Let's begin with the starting design, a 77-residue helical minibinder that rested mainly on its second and third helices, with both ends of its chain also reaching the target. That target was a Zymobacter protein, or possibly one domain of it, listed under the name 3'-phosphoadenosine 5'-phosphosulfate. Nothing here rests on binding experiments: every structure and every outcome was computed.

The target sequence: MTRKVWAFLSTILLLVGLSSARADDGRCWEWDRTGPAIMQDTRASGAYLQLGNDMESNDIIPYLTFPSFPLCQSDDEMAYQVRPLGVGQINGKPLHFAYRCMGGRDLELMGQNPEDISIIVATIASQQPIEMRVGVHSFRGANCNGLDALKVTEQRMLL

The starting binder: SLLEELPEEVRKIIEKYPLKKRDRVLYFIFFGLGMKRAGKSKEEIIHRVEVLAKQAGVSPEEIKRFAELVELVLDNN

Predicted structure:
């Protein structure tokens, strides 16, 4: 096993690593200078996951939005109320979702209880690909930079 | 922080608020910026901010001020 074979193996490993990173299609978390981090669905469904915050505690709350959702056909103020939705899953783990309608037929989902929110945040921190499902609807995100997205969100919440 | 990255005109107004009111208006600014990045129109964003602020118990006068600040941020970002 000479230097030539060792250098060849090192080159292959680098190319495989670069190919894997580029295969993510760049649909990990994205943010600009001032706004929240957002990760769009890899299938271009219009769904997106957003790192928002709780108005009272300022804790990070992941929000999942589905556009053009039949449940959200009214634009009255009662449609904006947070309501229980039921059990869904993230990466096979069950959790309870709450929802609200956000006008224009958008459905916004969040963890119903602090425990559910924690499951979503922990999954983001794992930087593993994310699959979230509720009923017939699903979201998929690459999540390759989940820790950076959480860090930038925390920094933006400081006064 | 978000406050430090806002347009100077907006930052100066918000800095005069008590800390709890400051956190509240920054919440709506952050919410609006997220919707802008998600491709929502300015009109839709302002409407959603107004509805959510009303549900949070913000007075009509302060809702108008918050919406104006959000709009100014959206126009400058």
């Amino acid at each position: 096993m000479t230097r030539k074979v060792w250098a060849f193996l090192s080159t292959i490993l680098l190319l495989v690593g670069l190919s894997s990173a580029r295969a993510d299609d760049g649909r990990c978390w994205e943010w600009d200078r001032t706004g929240p981090a957002i990760m769009q669905d890899t299938r271009a469904s219009g769904a997106y996951l957003q790192l928002g915050n709780d108005m009272e505690s300022n804790d990070i709350i992941p929000y999942l939005t589905f556009p053009s959702f039949p449940l959200c056909q009214s634009d009255d103020e009662m449609a904006y109320q947070v309501r229980p939705l039921g059990v869904g899953q993230i990466n096979g783990k069950p959790l309870h979702f709450a929802y609200r309608c956000m006008g224009g037929r958008d459905l916004e989902l969040m963890g119903q209880n602090p425990e559910d929110i924690s499951i979503i945040v922990a999954t983001i921190a794992s930087q593993q690909p994310i699959e979230m499902r509720v009923g017939v609807h699903s979201f998929r995100g690459a999540n390759c930079n989940g820790l950076d997205a959480l860090k930038v969100t925390e920094q933006r919440m400081l006064l | 922080s978000l406050l430090e990255e806002l347009p100077e005109e907006v930052r100066k107004i918000i800095e005069k608020y008590p800390l709890k009111k400051r956190d509240r208006v920054l919440y709506f600014i952050f919410f609006g910026l997220g919707m802008k990045r998600a491709g929502k129109s300015k009109e839709e964003i302002i409407h959603r901010v107004e509805v959510l602020a009303k549900q949070a118990g913000v007075s009509p006068e302060e809702i108008k001020r918050f919406a104006e600040l959000v709009e100014l941020v959206l126009d400058n970002n």

On the binder's second helix, Y27 and F28 lay against target M55, F30 against G35 and P36, and F31 against M102, while R37 reached the acids E30 and D32. The third helix covered target E77, Y80, M102 and D106. Each step mutated the best binder so far, which I'll call the working design.

We start with L26->V, in the second helix, where the leucine only grazed target L159. The variant was predicted to lower affinity, and it had no reliable placement on the target. So faint a contact hardly explains that, though valine, branched close to the backbone, may have suited the helix less well.

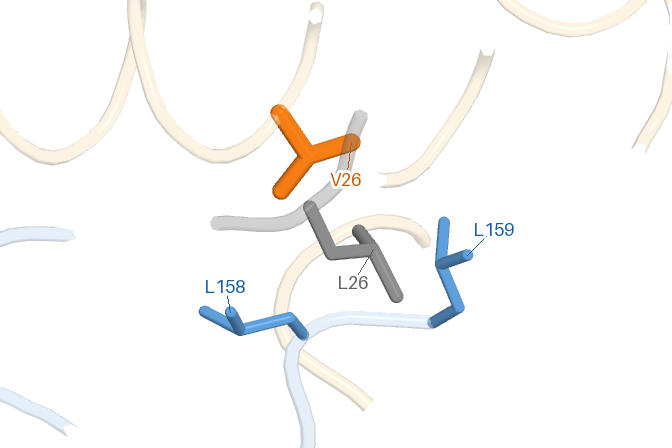
L26->V near target L158 and L159, with the old side chain in gray, the new one in orange and target residues in blue. The close-ups each come from a single predicted structure, whose polar contacts are dashed; the discussion ignores those that don't recur across predictions.

Next came R37->G. This arginine lay against target E30, W31 and I38 and formed salt bridges with E30 and D32. From what the model said, the mutation likely weakened binding greatly, and no convincing complex emerged. Glycine gave up both charge pairing and helix stability, losses that this version of the binder apparently could not absorb.

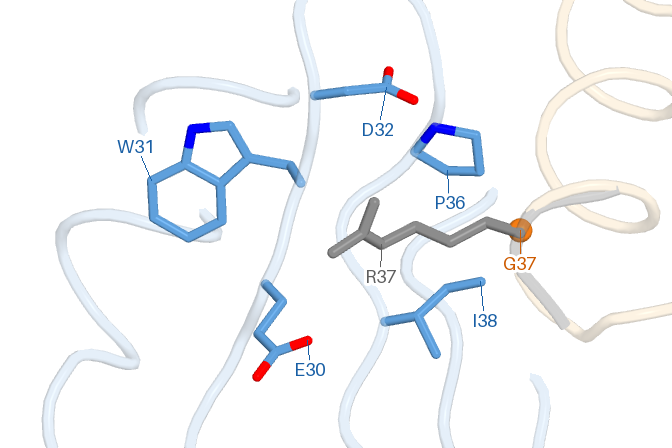
R37->G, overlaid on the working design's pose, with target E30, W31, D32, P36 and I38.

One residue along, A38->E replaced an alanine that sat against target Y48. With it included, the binder was expected to fall far short of the working design. Its position on the target became uncertain. Presumably a long, charged side chain was a poor match for a close contact with an aromatic ring.

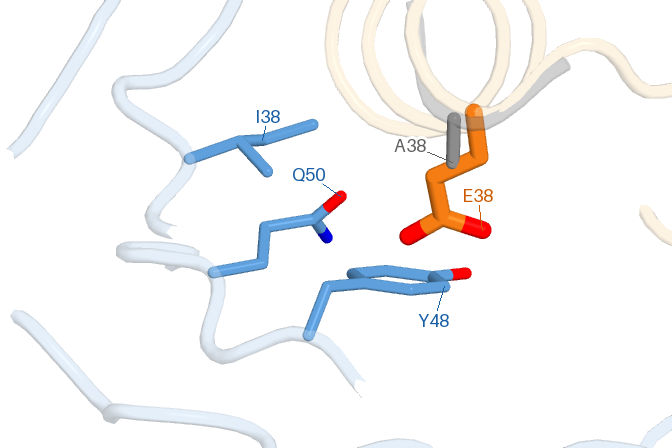
A38->E, overlaid on the working design's pose, with target I38, Y48 and Q50.

Over on the third helix was R48->V. The arginine hydrogen-bonded to the backbone of target M102 and G103, leaned on M102 and made a salt bridge with D106. The variant came out as affinity-enhancing in the prediction and became the working design. Valine kept only the contact with M102. Those polar bonds may not have repaid the cost of drawing a charged group out of water, whereas a compact nonpolar group could sit comfortably beside methionine.

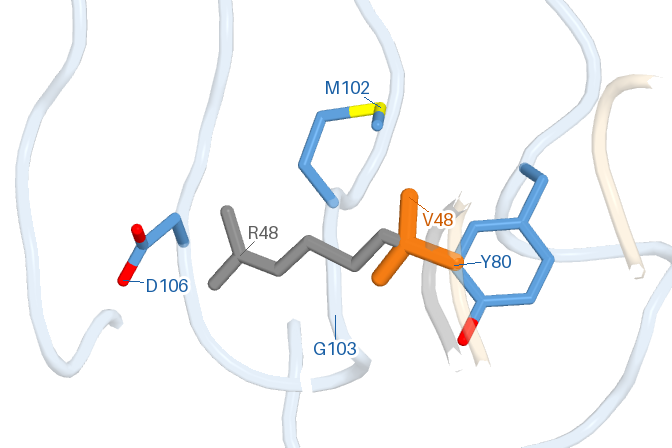
R48->V with target Y80, M102, G103 and D106.

The following step combined S1->D, V48->M and Q55->F. Binder S1 brushed target Q155, R156 and L158, V48 touched M102, and Q55 lay on Y80 while hydrogen-bonding to the backbone of E77. The model suggested a large loss of binding, and it offered no trustworthy arrangement of the pair. Phenylalanine could not have made glutamine's hydrogen bond, but any of the three mutations could have been responsible.

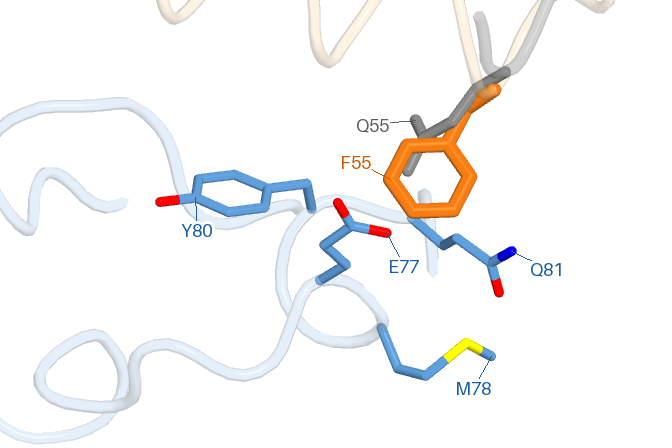
Q55->F with target E77, M78, Y80 and Q81.

Then came R65->E, in the fourth helix, where the arginine had no consistent contact with the target. Carrying it, the binder was predicted to outbind the working design by a wide margin, so it was kept. The glutamate made no lasting contact either. Elsewhere, binder S1 settled onto target L158, V48 met Y80, and G34 gained a backbone hydrogen bond to Q50. The charge reversal may have steadied the binder's own fold, but the contacts left the cause open.

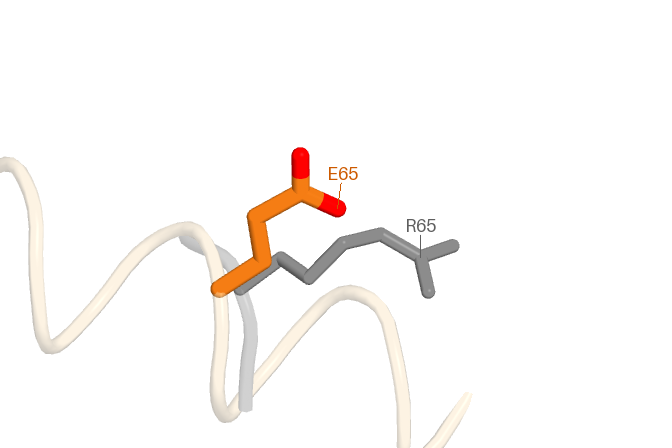
R65->E, with no target residue near enough to be drawn.

S1->N, F30->I and E44->M went in together. Binder S1 rested on target L158, F30 spread across G35, P36, G52, R156 and M157, and E44 skimmed G103. The prediction marked this variant as affinity-lowering. M44 now lay against G103, but N1 only brushed the target and I30 retained just P36 and M157. Binder Y27 also lost target D54, and G34 lost its bond to Q50. Giving up the broad aromatic ring was a plausible cause, though it was not tested alone.

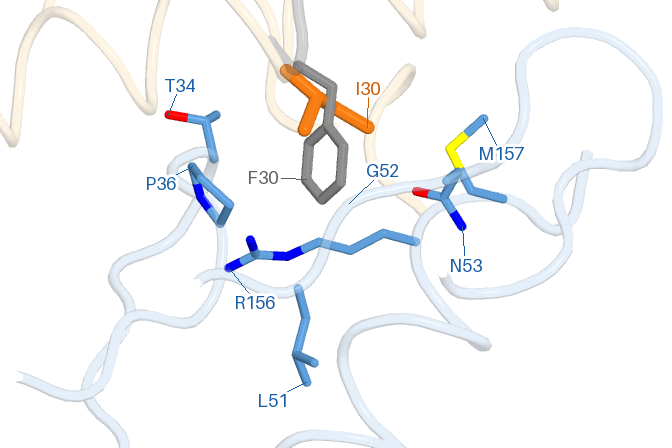
F30->I with target T34, P36, L51, G52, N53, R156 and M157.

Now consider G34->T, at the second-helix glycine whose backbone bonded to target Q50. According to the model, binding likely dropped sharply, and the binder found no dependable pose. Glycine lets a helix come very close to another surface, and there was probably no room for threonine's branched side chain.

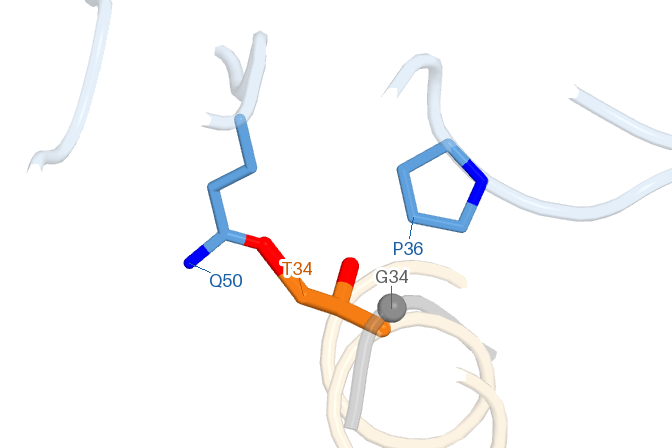
G34->T with target P36 and Q50.

The next step joined L33->M, R37->G and A56->V. Binder L33 covered target T34 and G35, R37 paired with E30 and touched I38, and A56 touched M55. With all three, the binder was expected to track the working design closely, and they were not carried forward. M33 kept only T34, G37 scarcely reached I38, and V56 stayed on M55. Binder F30 and K54 gained packing on target T34 and E77, while Y27 and V51 lost D54 and E77, respectively.

Notice that R37->G alone had earlier been predicted to be very costly. Its companions, or the mutations adopted since, may have compensated, so the need for that arginine seemed to depend on context.

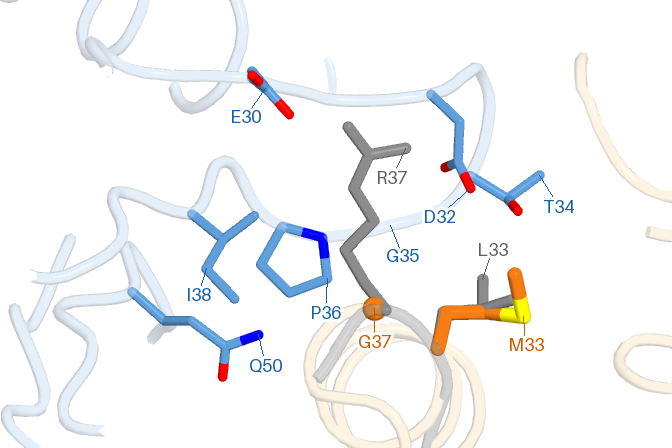
L33->M and R37->G with target E30, D32, T34, G35, P36, I38 and Q50.

E44->I changed a third-helix glutamate that just skimmed target G103. It was classed as affinity-preserving in the prediction, and the working design stood. Isoleucine was equally distant, although binder K54 gained packing on target E77. Position 44 probably lay too far out on the rim for its chemistry to matter much.

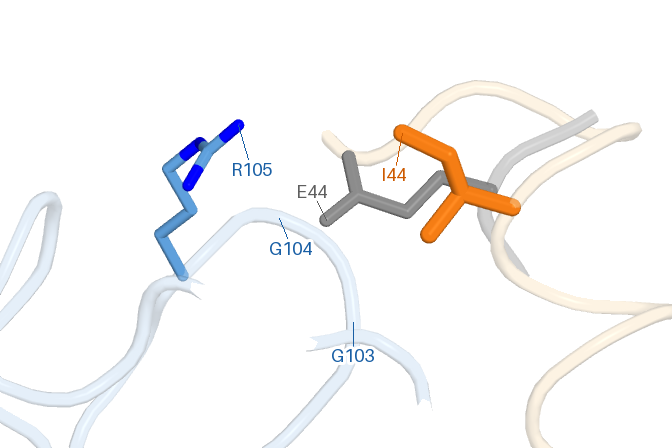
E44->I with target G103, G104 and R105.

Back at the N terminus, S1->L replaced the serine resting on target L158. The model indicated that this likely diminished binding. Leucine reached both L158 and L159, yet the bond from binder G34 to target Q50 disappeared. A larger group here may have nudged the binder out of position. Both earlier variants that replaced this serine had also ranked lower, though alongside other mutations.

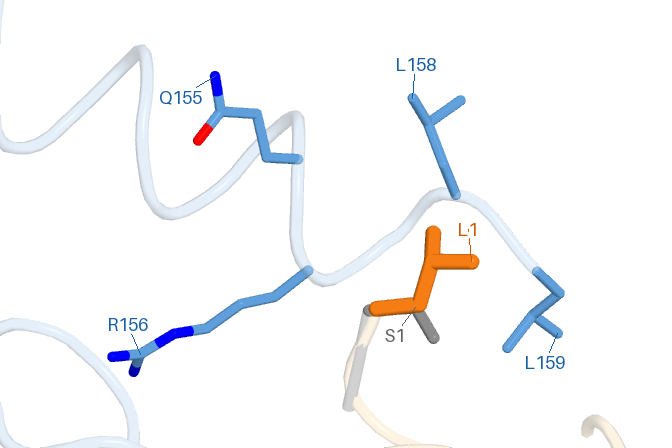
S1->L with target Q155, R156, L158 and L159.

A38->V returned to the alanine against target Y48. With valine there, the binder was predicted to outperform the working design, and it took over that role. V38 kept the Y48 contact, and binder E5, R22 and R24 gained packing on target R33, L159 and M55, respectively. The G34 bond to Q50 was lost, so that bond alone did not decide outcomes. Compared with glutamate earlier, a modest nonpolar enlargement seemed to suit the tyrosine.

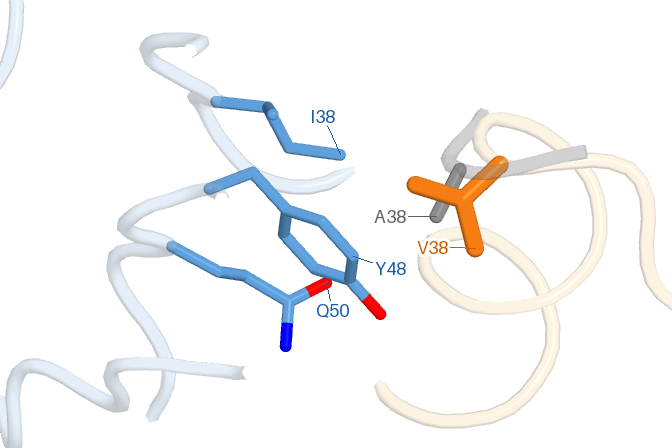
A38->V with target I38, Y48 and Q50.

Then V48->E altered the valine that by now lay on target Y80. The variant was computed to be affinity-lowering. Glutamate touched Y80, M102 and G103 and hydrogen-bonded to the G103 backbone, while binder V51 lost target E77. As with arginine, a richer set of contacts probably failed to pay for placing a charge beside this nonpolar patch.

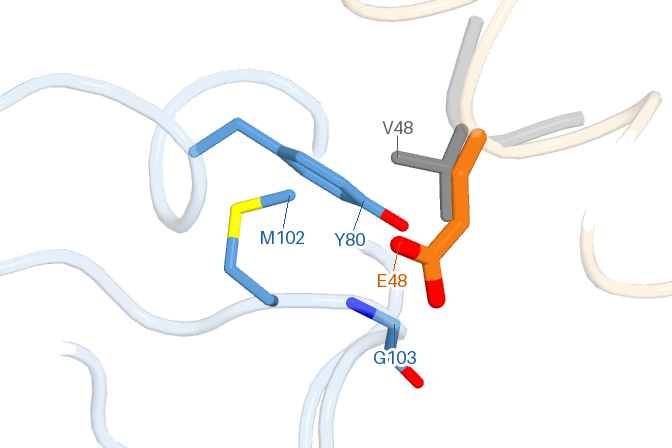
V48->E with target Y80, M102 and G103.

D23->R changed a second-helix aspartate that only grazed target L159. From what the model said, it likely had little effect on binding, and it was set aside. Arginine reached target E56, N58 and L159, but binder R22 lost L159 and R37 lost a hydrogen bond to the backbone of target E30. The gains and losses may simply have cancelled.

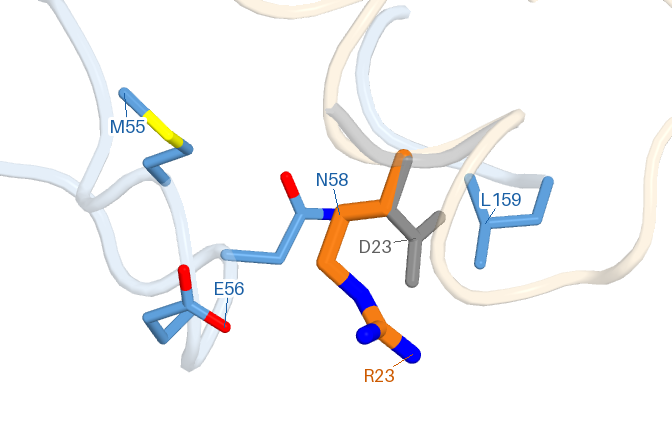
D23->R with target M55, E56, N58 and L159.

V58->I concerned the loop after the third helix, where the valine had no regular partner on the target. The binder was expected to stay level with the working design, which remained in place. Isoleucine found no partner either, as one might anticipate for a conservative swap outside the contact surface.

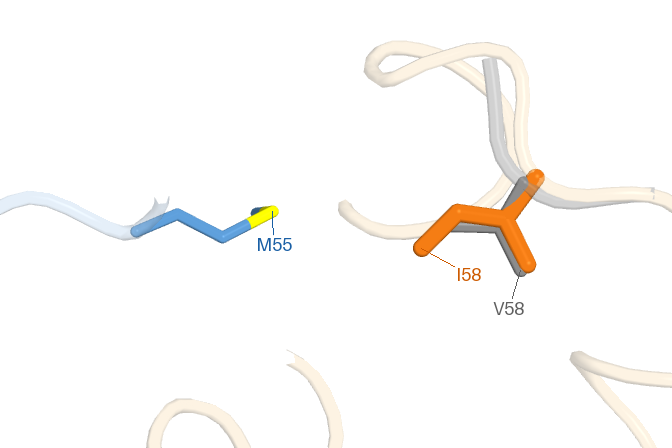
V58->I with target M55.

L2->T replaced a leucine that lay on target T34 and shared a backbone-to-backbone hydrogen bond with R156. The prediction labelled it affinity-lowering. Threonine kept the bond but lost T34, which binder E5 picked up, and binder S1 slipped off target L158. The leucine's nonpolar bulk had probably helped hold the N terminus down.

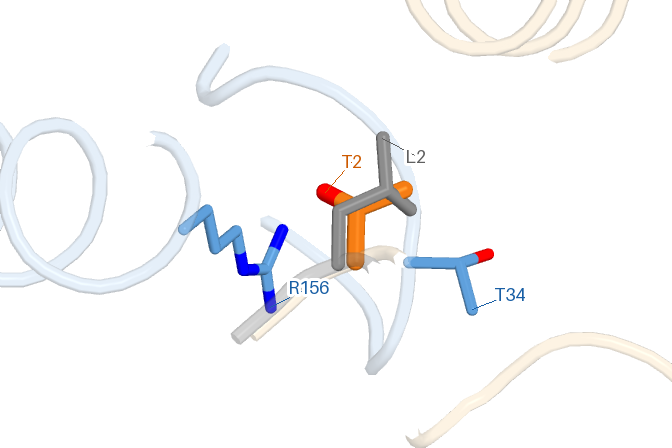
L2->T with target T34 and R156.

R22->M, D23->R and V48->A were then made together. Binder R22 lay against target L159, D23 brushed that same residue, and V48 sat on Y80. The model suggested that the combination likely enhanced binding, and it became the working design. M22 kept L159, R23 lightly touched E56 and L159, and A48 stayed on Y80. Binder G34 regained its bond to target Q50, and R37 lost its bond to the E30 backbone. Binder H47 now leaned on target D75, bonding to its backbone in place of its side chain.

Alanine may have let the third helix settle closer, and methionine is a natural neighbor for leucine. Neither was tried alone, however, and D23->R by itself had made little difference, so the credit belonged to the set.

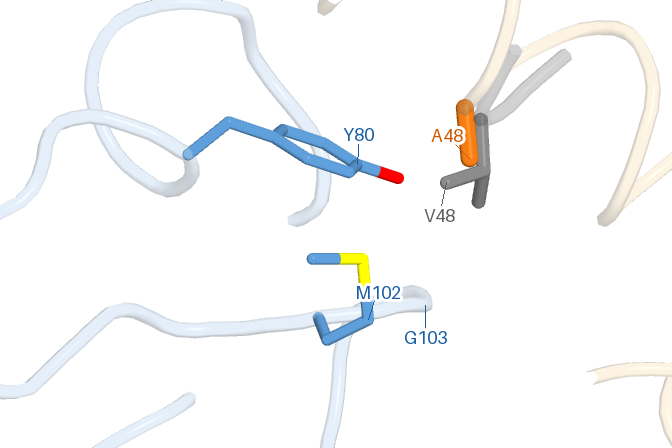
V48->A with target Y80, M102 and G103.

That design was the best overall. It differed from the start by R22->M, D23->R, A38->V, R48->A and R65->E, had a confidently modelled interface, and was predicted to bind far better.

The final binder: SLLEELPEEVRKIIEKYPLKKMRRVLYFIFFGLGMKRVGKSKEEIIHAVEVLAKQAGVSPEEIKEFAELVELVLDNN

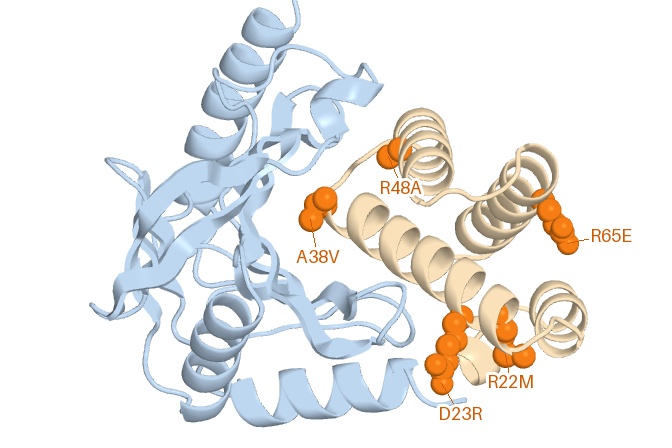
The whole final complex, with the target in pale blue, the binder in pale orange and the side chains that differ from the start as orange spheres.

So what did this target want? The predictions favored a second helix presenting aromatic residues at 27, 28, 30 and 31 to target M55, P36, M157 and M102, although only F30 was ever replaced, and never alone. They favored glycine at binder position 34, valine at 38 against target Y48, and a small nonpolar residue at 48 against target Y80. Serine and leucine suited the first two positions, leucine suited 26, and glutamate was strongly preferred to arginine at 65, away from the interface.

Around that core, the best model paired binder E5, R24, R37, K40 and K54 with target R33, E56, E30, D106 and E77, respectively. Of these, only R37 was mutated, and keeping it looked the safer choice. Positions 23, 44 and 58 tolerated the single swaps tried. The predictions argued against charge at 38 or 48, added bulk at 1 or 34, and a smaller polar residue at 2, and they gave no reason to prefer a side chain merely because it touched more of the target.